Client: The target is bacterial 2-C-methyl-D-erythritol 2,4-cyclodiphosphate synthase, with this sequence: MRIGAGYDVHRFAEDGQLRLGGVEIDEAPALIGHSDGDALIHAVIDALLGAAGEGDIGEHFPPGDPATAGIDSRELLTRVMRLVAARGYRVVNVDATVIAERPRLRPHIPAMREALARDLGVEAGAVNVKATTNEGLGPIGAGDALAAHAVALLDEGEG

The starting minibinder is: SDEFEREYQEIKKRIRKAAKENDYRKVVALVSEAFLLIQRNGKDDKEEMNEFKKELIRLVRENS

Modelled complex:
């Protein structure tokens, strides 16, 4: 069993549409980022890389690389899952938390769980996604940014 | 704060226990809970969060 953790934070843009866990959310603007700004997928990637002993997301997808500018973060996750599988690991479960004052995320959580589970190659029951506020603290509590945490558990595939 | 430190030490105790019992699903949930505690106590600078991440992951590995 191998455990990893990830954290990502992005400021909100003035326009666009929020994307989290591969789900478009109409009631909030986009996050500023190098790919599509999907902070939830980025935290999951970071957790998977850490659990696999493969560094962090910045090593694999450097900020400012034109090859990944605007890319769908689900494509990045697919590449990471190929690396995880090549190491002989598989996902056991993921527990993720989105921290934001806006928008209301509860209606979107089932779709986020399903999309992540599909990309991770696990049943939906192996993916937990939670949403909470930062209780008014800092830029996130002011509504200017959104953060995500993820914890991932890998095992050796055929053990 | 003293309250944060007390709560953080308590959750680390629970993580250690679950890791020793090989209750890996509980370990994942408790580590996730610890991150929320850290976040809500204003320790959300990326560098500082990375240090807590390393500490919690080390705690799990040392007790598994």

Consultant: All structures and outcomes here are computed predictions, untested by experiment.

Client: What happens with D to P at position 44 and I to V at position 57 of the binder?

Consultant: Predicted binding is essentially unchanged, so the starting design remains the baseline. In the binder's loop, P44 loses the backbone hydrogen bond to target Y7. In helix 3, I57 lies across target I3, G4 and A5, while the shorter V57 reaches only G4. A new contact between binder K43 and target G138 may partly compensate.

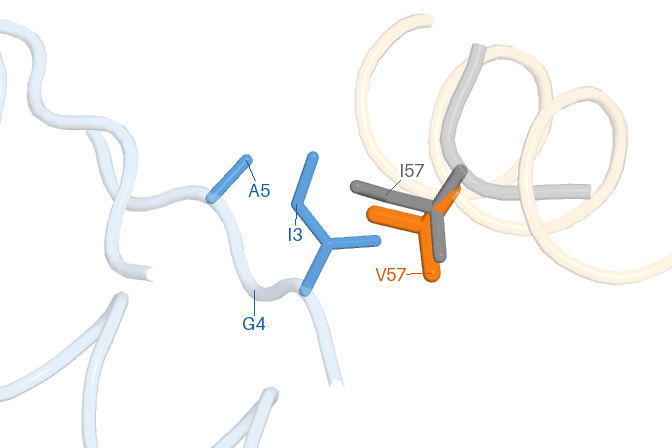
I to V at position 57 beside target I3, G4 and A5, with the old side chain gray, the new one orange and the target blue. These views use one predicted model apiece and draw its polar contacts as dashes; the discussion ignores those that don't recur across predictions.

Client: How about R to L at position 40 and M to H at position 49?

Consultant: Predicted affinity decreases. R40, in helix 2, forms a hydrogen bond with target T132 and a salt bridge with E135. Leucine touches target N134 and E135 but can make neither bond. In helix 3, H49 keeps methionine's contact with target Y7 and loses H149. Either loss could matter.

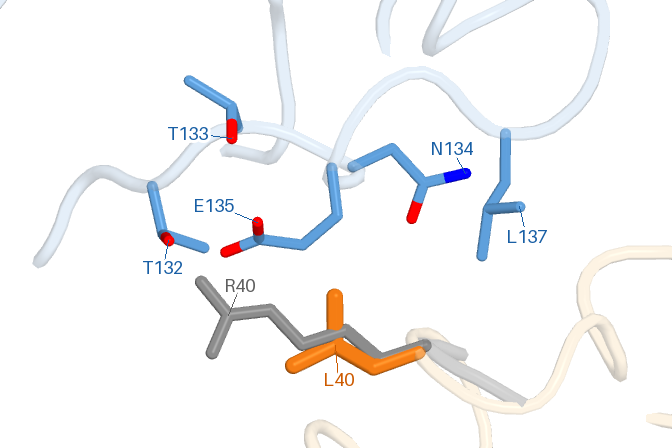
R to L at position 40, with target T132, N134 and E135.

Client: And F to V at position 35, with R to T at position 40?

Consultant: Predicted binding is greatly reduced. F35, in helix 2, covers target A5, H149 and V151, whereas valine reaches only H149. T40 still touches target E135, but without the salt bridge or the bond to T132. Both replacements may be too short for their sites.

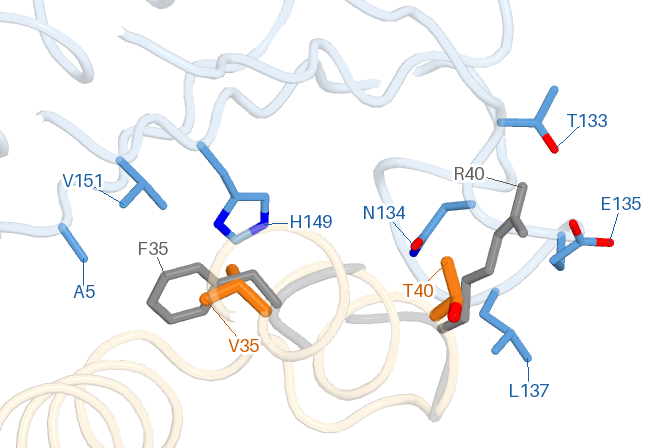
F to V at position 35 and R to T at position 40, with target A5, E135, H149 and V151.

Client: What about A to S at position 29 and V to R at position 31?

Consultant: Predicted affinity decreases sharply, and the binder has no reliable modelled placement. In the baseline's helix 2, A29 only grazes target D95, while V31 rests against target V151. A long, charged arginine plausibly fits that nonpolar spot badly, though serine's part cannot be separated out.

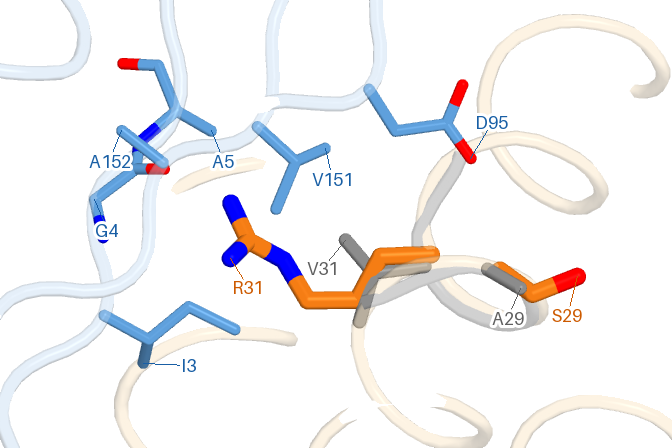
A to S at position 29 and V to R at position 31, laid onto the baseline pose near target D95 and V151.

Client: What comes of F to L at position 35 and R to K at position 40?

Consultant: Predicted binding is improved, and this variant becomes the baseline. K40 preserves the bond to target T132 and the salt bridge with E135, and also lies against T132. L35 touches only target H149, while binder K53 gains contact with target G6. Since valine also reaches just H149, contacts alone do not explain why leucine is acceptable, and neither change can take sole credit.

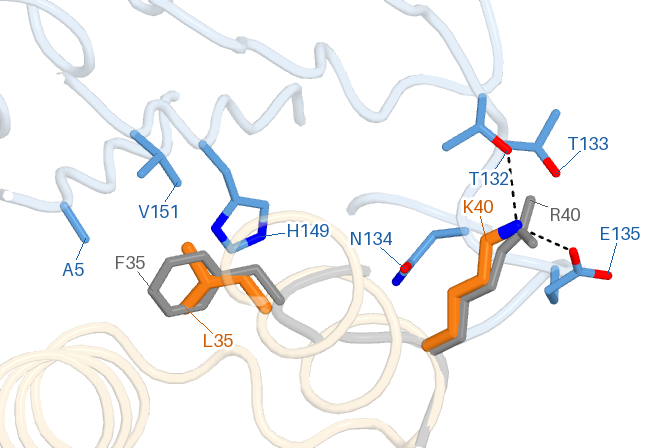
F to L at position 35 and R to K at position 40, with target T132, E135 and H149.

Client: Suppose we take Y to L at position 24 and I to T at position 57?

Consultant: That lowers predicted affinity. In helix 2, L24 meets target M1 and L153 as tyrosine does, but with a smaller surface. T57 keeps target I3 and G4, loses A5, and brings a hydroxyl to a largely nonpolar patch. Poorer hydrophobic packing at either site could be responsible.

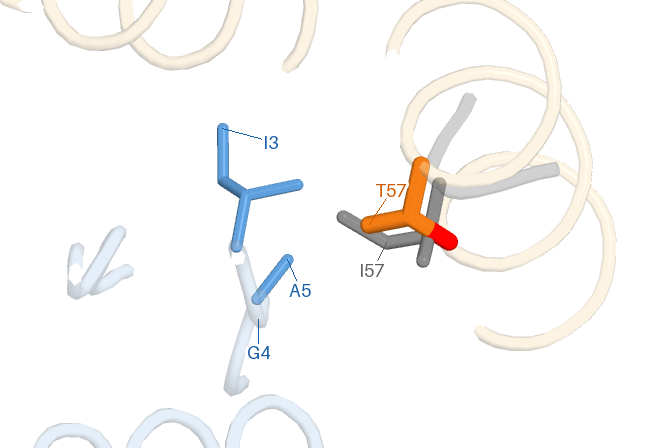
I to T at position 57, with target I3, G4 and A5.

Client: What about L to F at position 35, alongside R to Q at position 61?

Consultant: Predicted binding is reduced. F35 regains target A5 and V151, though binder K53 loses target G6. Q61, in helix 3, removes a positive charge near target R2 and makes no lasting contact. Broader packing and less repulsion would ordinarily help, so the contacts leave this result largely unexplained.

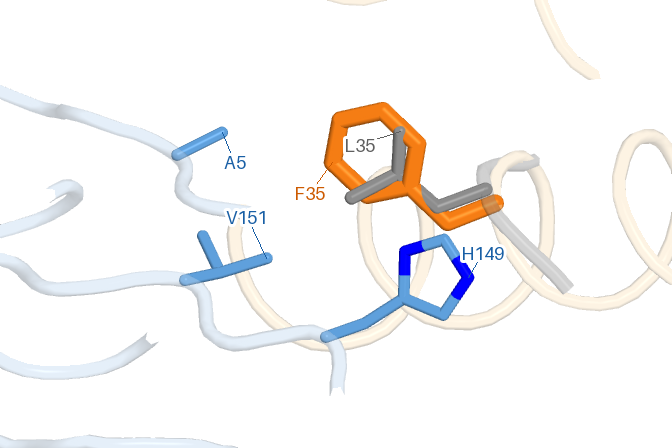
L to F at position 35, with target A5, H149 and V151.

Client: And Q to L at position 39, with K to R at position 40?

Consultant: Predicted affinity holds about steady, and the baseline stays. In helix 2, L39 gives up glutamine's hydrogen bond to target H149, keeps I99, and adds Y7 and I140. R40 retains the links to target T132 and E135 and adds a bond to the T133 backbone. Either long, positive side chain seems to suit that loop.

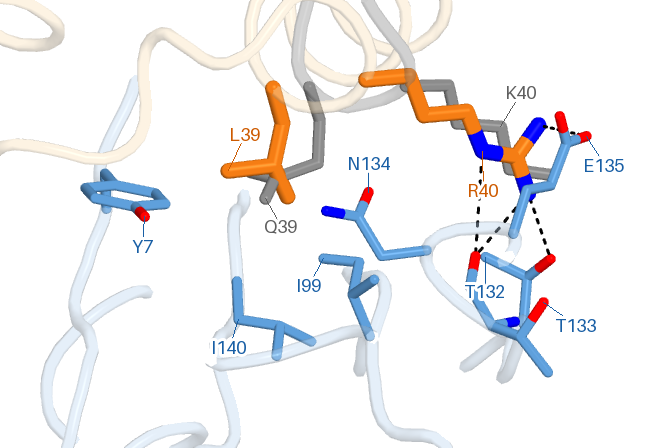
Q to L at position 39 and K to R at position 40, with target Y7, I99, T132, E135 and I140.

Client: How does V to R at position 28 fare with D to G at position 44?

Consultant: There is a decrease in predicted affinity. V28, in helix 2, sits against the nonpolar target residues V151 and L153. Arginine keeps V151 but trades L153 for D95 and a hydrogen bond to N93, while binder S32 switches its bond from target K130 to D95. G44 retains the backbone bond to target Y7. Lost hydrophobic packing or a more flexible loop could be the cost.

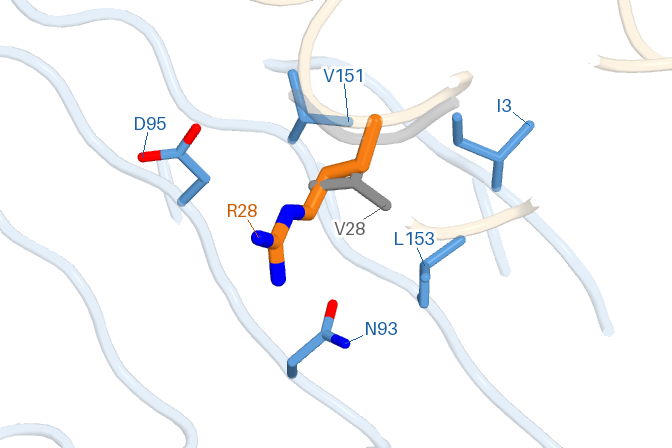
V to R at position 28, with target N93, D95, V151 and L153.

Client: What about D to Q at position 44 and K to R at position 53?

Consultant: Predicted binding is reduced. Q44 keeps the bond to target Y7, adds one to the L137 backbone and touches I140. In helix 3, R53 still lies on target A5 and G6, but exchanges lysine's salt bridge with target D46 for a bond to the A5 backbone. The extra hydrogen bonds bring no net benefit, and the contacts do not settle why.

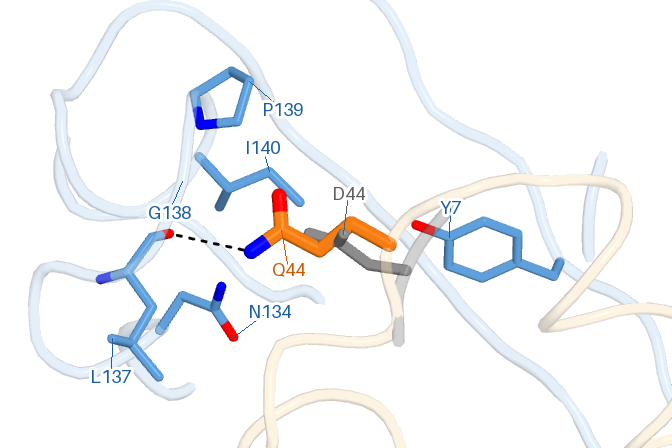
D to Q at position 44, with target Y7, L137 and I140.

Client: And L to Q at position 35, plus L to H at position 36?

Consultant: Predicted affinity decreases steeply. Q35 adds a hydrogen bond to target H149, but places a polar group beside a nonpolar patch. Next door, L36 only brushes target T97, I99 and T132, whereas H36 presses against T132. Binder K40 loses its hold on T132 and its packing against E135, so histidine may be crowding out a useful neighbor.

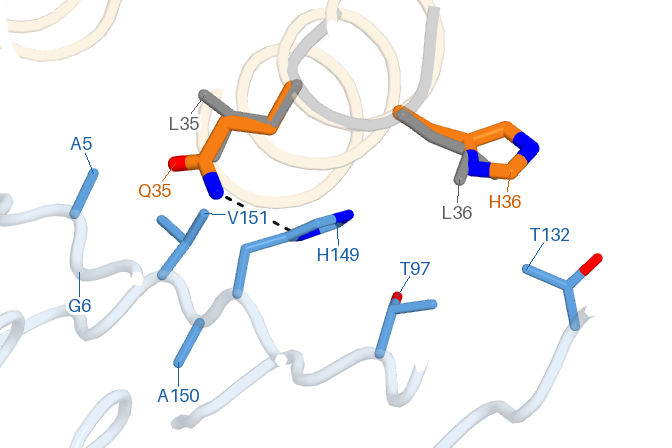
L to Q at position 35 and L to H at position 36, with target T97, T132, H149 and V151.

Client: What follows from Y to F at position 24 and K to M at position 53?

Consultant: Predicted affinity increases, making this the new baseline. F24 covers target M1 and L153 just as tyrosine does. M53 gives up the salt bridge with target D46 but extends along A5, G6 and Y7, where an uncharged chain may settle more easily. Binder D44 gains a bond to target N134, while binder Q39 loses its bond to target H149 and M49 loses contact with that residue.

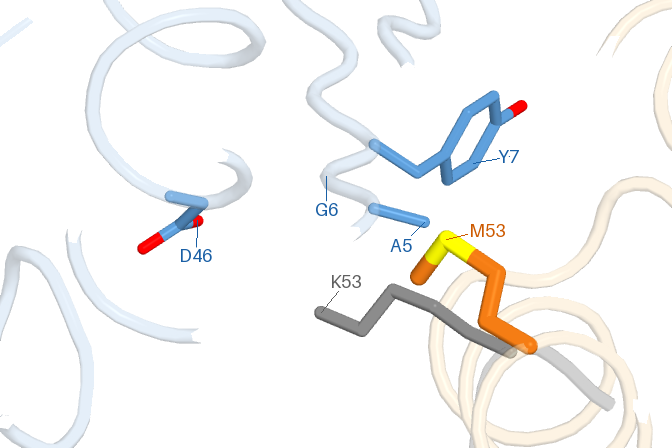
K to M at position 53, with target A5, G6, Y7 and D46.

Client: How about F to Y at position 24 and S to A at position 32?

Consultant: Predicted binding is about the same, so neither change is kept. Y24 makes the same contacts with target M1 and L153. A32, in helix 2, still touches target D95 but cannot make serine's hydrogen bond to K130, which suggests that bond is dispensable.

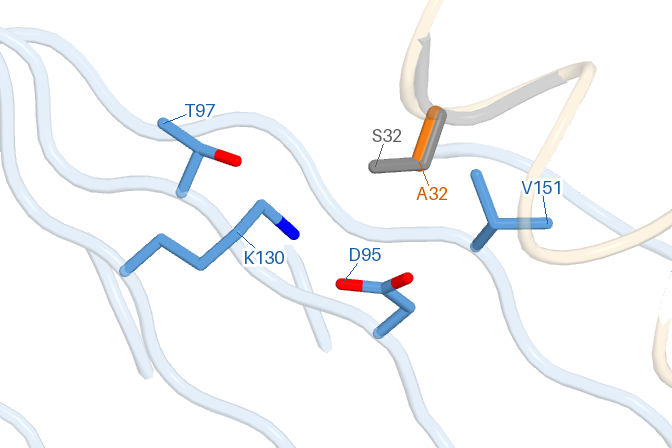
S to A at position 32, with target D95 and K130.

Client: And F to Y at position 24 with Q to V at position 39?

Consultant: Predicted affinity hardly moves, and the baseline stands. Y24 again rests on target M1 and L153. In this baseline, Q39 touches target I99 and bonds to N134, while valine meets Y7 instead. Binder D44 also loses its bond to target N134, but L36 gains contacts with target T132 and H149. The gains and losses may cancel.

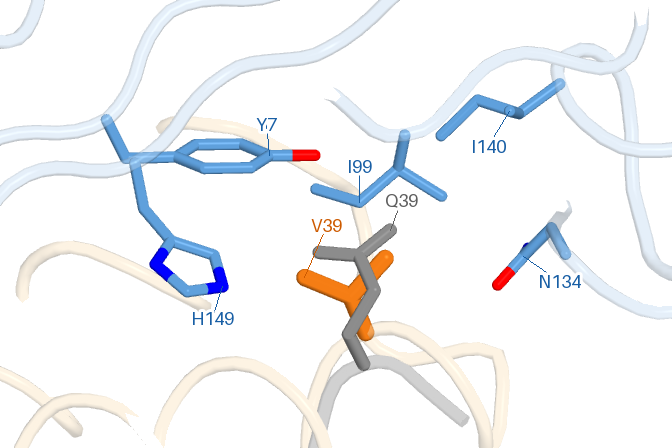
Q to V at position 39, with target Y7, I99 and N134.

Client: What if F to Y at position 24 comes with K to Q at position 46?

Consultant: Predicted binding is effectively unchanged, leaving the baseline in place. Y24 keeps the same partners. In helix 3, Q46 replaces lysine's salt bridge to target D8 with packing on Y7 and a bond to its backbone, apparently an even trade. Tyrosine's repeated tolerance at position 24 hints that M53 drives the earlier gain, though no variant isolates it.

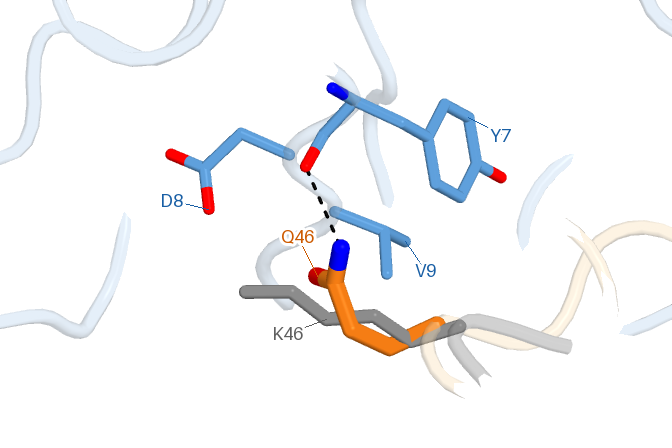
K to Q at position 46, with target Y7, D8 and V9.

Client: What about F to L at position 24 and L to F at position 35?

Consultant: Predicted affinity decreases. L24 still touches target M1 and L153, F35 spreads onto target A5 and V151, and binder R61 gains a bond to the target I3 backbone. These contacts do not explain the decline. Each change also appears in an earlier unfavorable pair, so both are suspect.

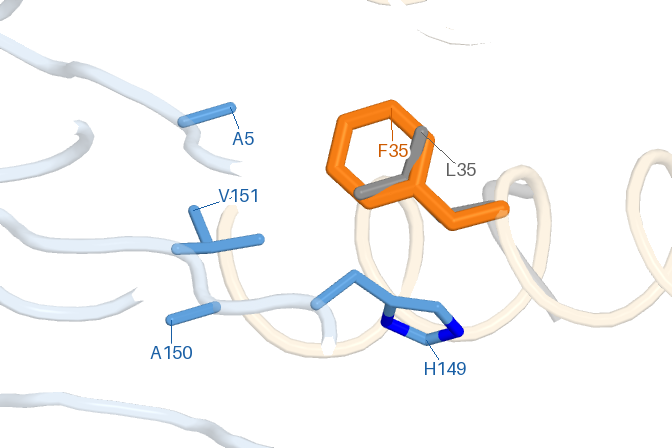
L to F at position 35, with target A5, H149 and V151.

Client: And E to R at position 10, with K to Q at position 46?

Consultant: Predicted binding is unchanged overall, and neither is adopted. Position 10, in helix 1, has no persistent target contact with either charge. Q46 again trades target D8 for Y7, and binder Q39 shifts its hydrogen bond from target N134 to Y7.

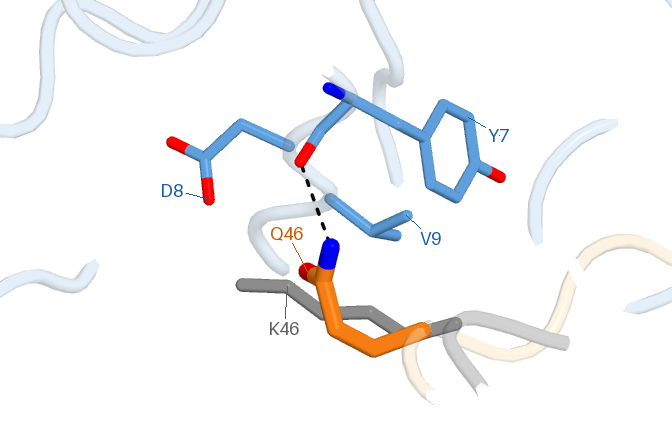
K to Q at position 46, with target Y7 and D8.

Client: Which design is best overall?

Consultant: The one carrying Y to F at position 24, F to L at position 35, R to K at position 40 and K to M at position 53. Its predicted binding is greatly improved over the start, and its interface is modelled with confidence. The sequence is: SDEFEREYQEIKKRIRKAAKENDFRKVVALVSEALLLIQKNGKDDKEEMNEFMKELIRLVRENS

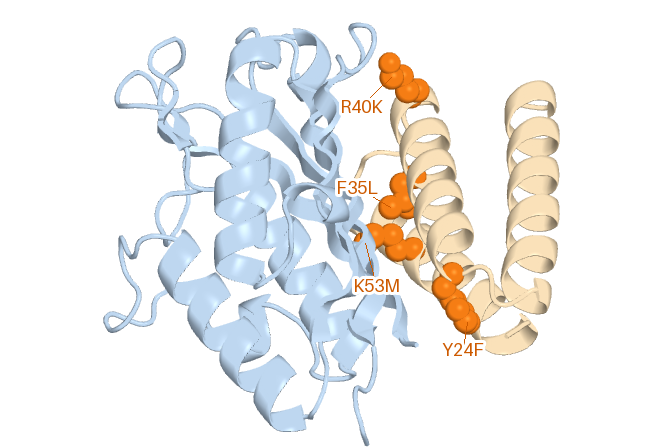
The final complex, with the target pale blue, the binder pale orange and the side chains that differ from the start as orange spheres.

Client: What does this target want from a binder?

Consultant: The predictions favor nonpolar side chains from helices 2 and 3 lying across the target's strands. That means an aromatic at binder position 24 against target M1 and L153, valines at 28 and 31 against V151, and leucine at 35 against H149. Binder M49, M53, I57 and V60 cover the target strand from I3 to Y7. At the edge, a long positive side chain at 40 engages target T132 and E135, while aspartate at 44 bonds to Y7 and N134. Binder positions 32, 39 and 46 appear more forgiving.

Because the changes come in pairs, the cautions are inferences. The predictions disfavor arginine at 28 or 31, polar replacements at 35, 36 or 57, leucine at 24, and an uncharged residue at 40. At 35, both phenylalanine and valine look less suitable than leucine. Extra hydrogen bonds alone are no reliable route to higher predicted affinity.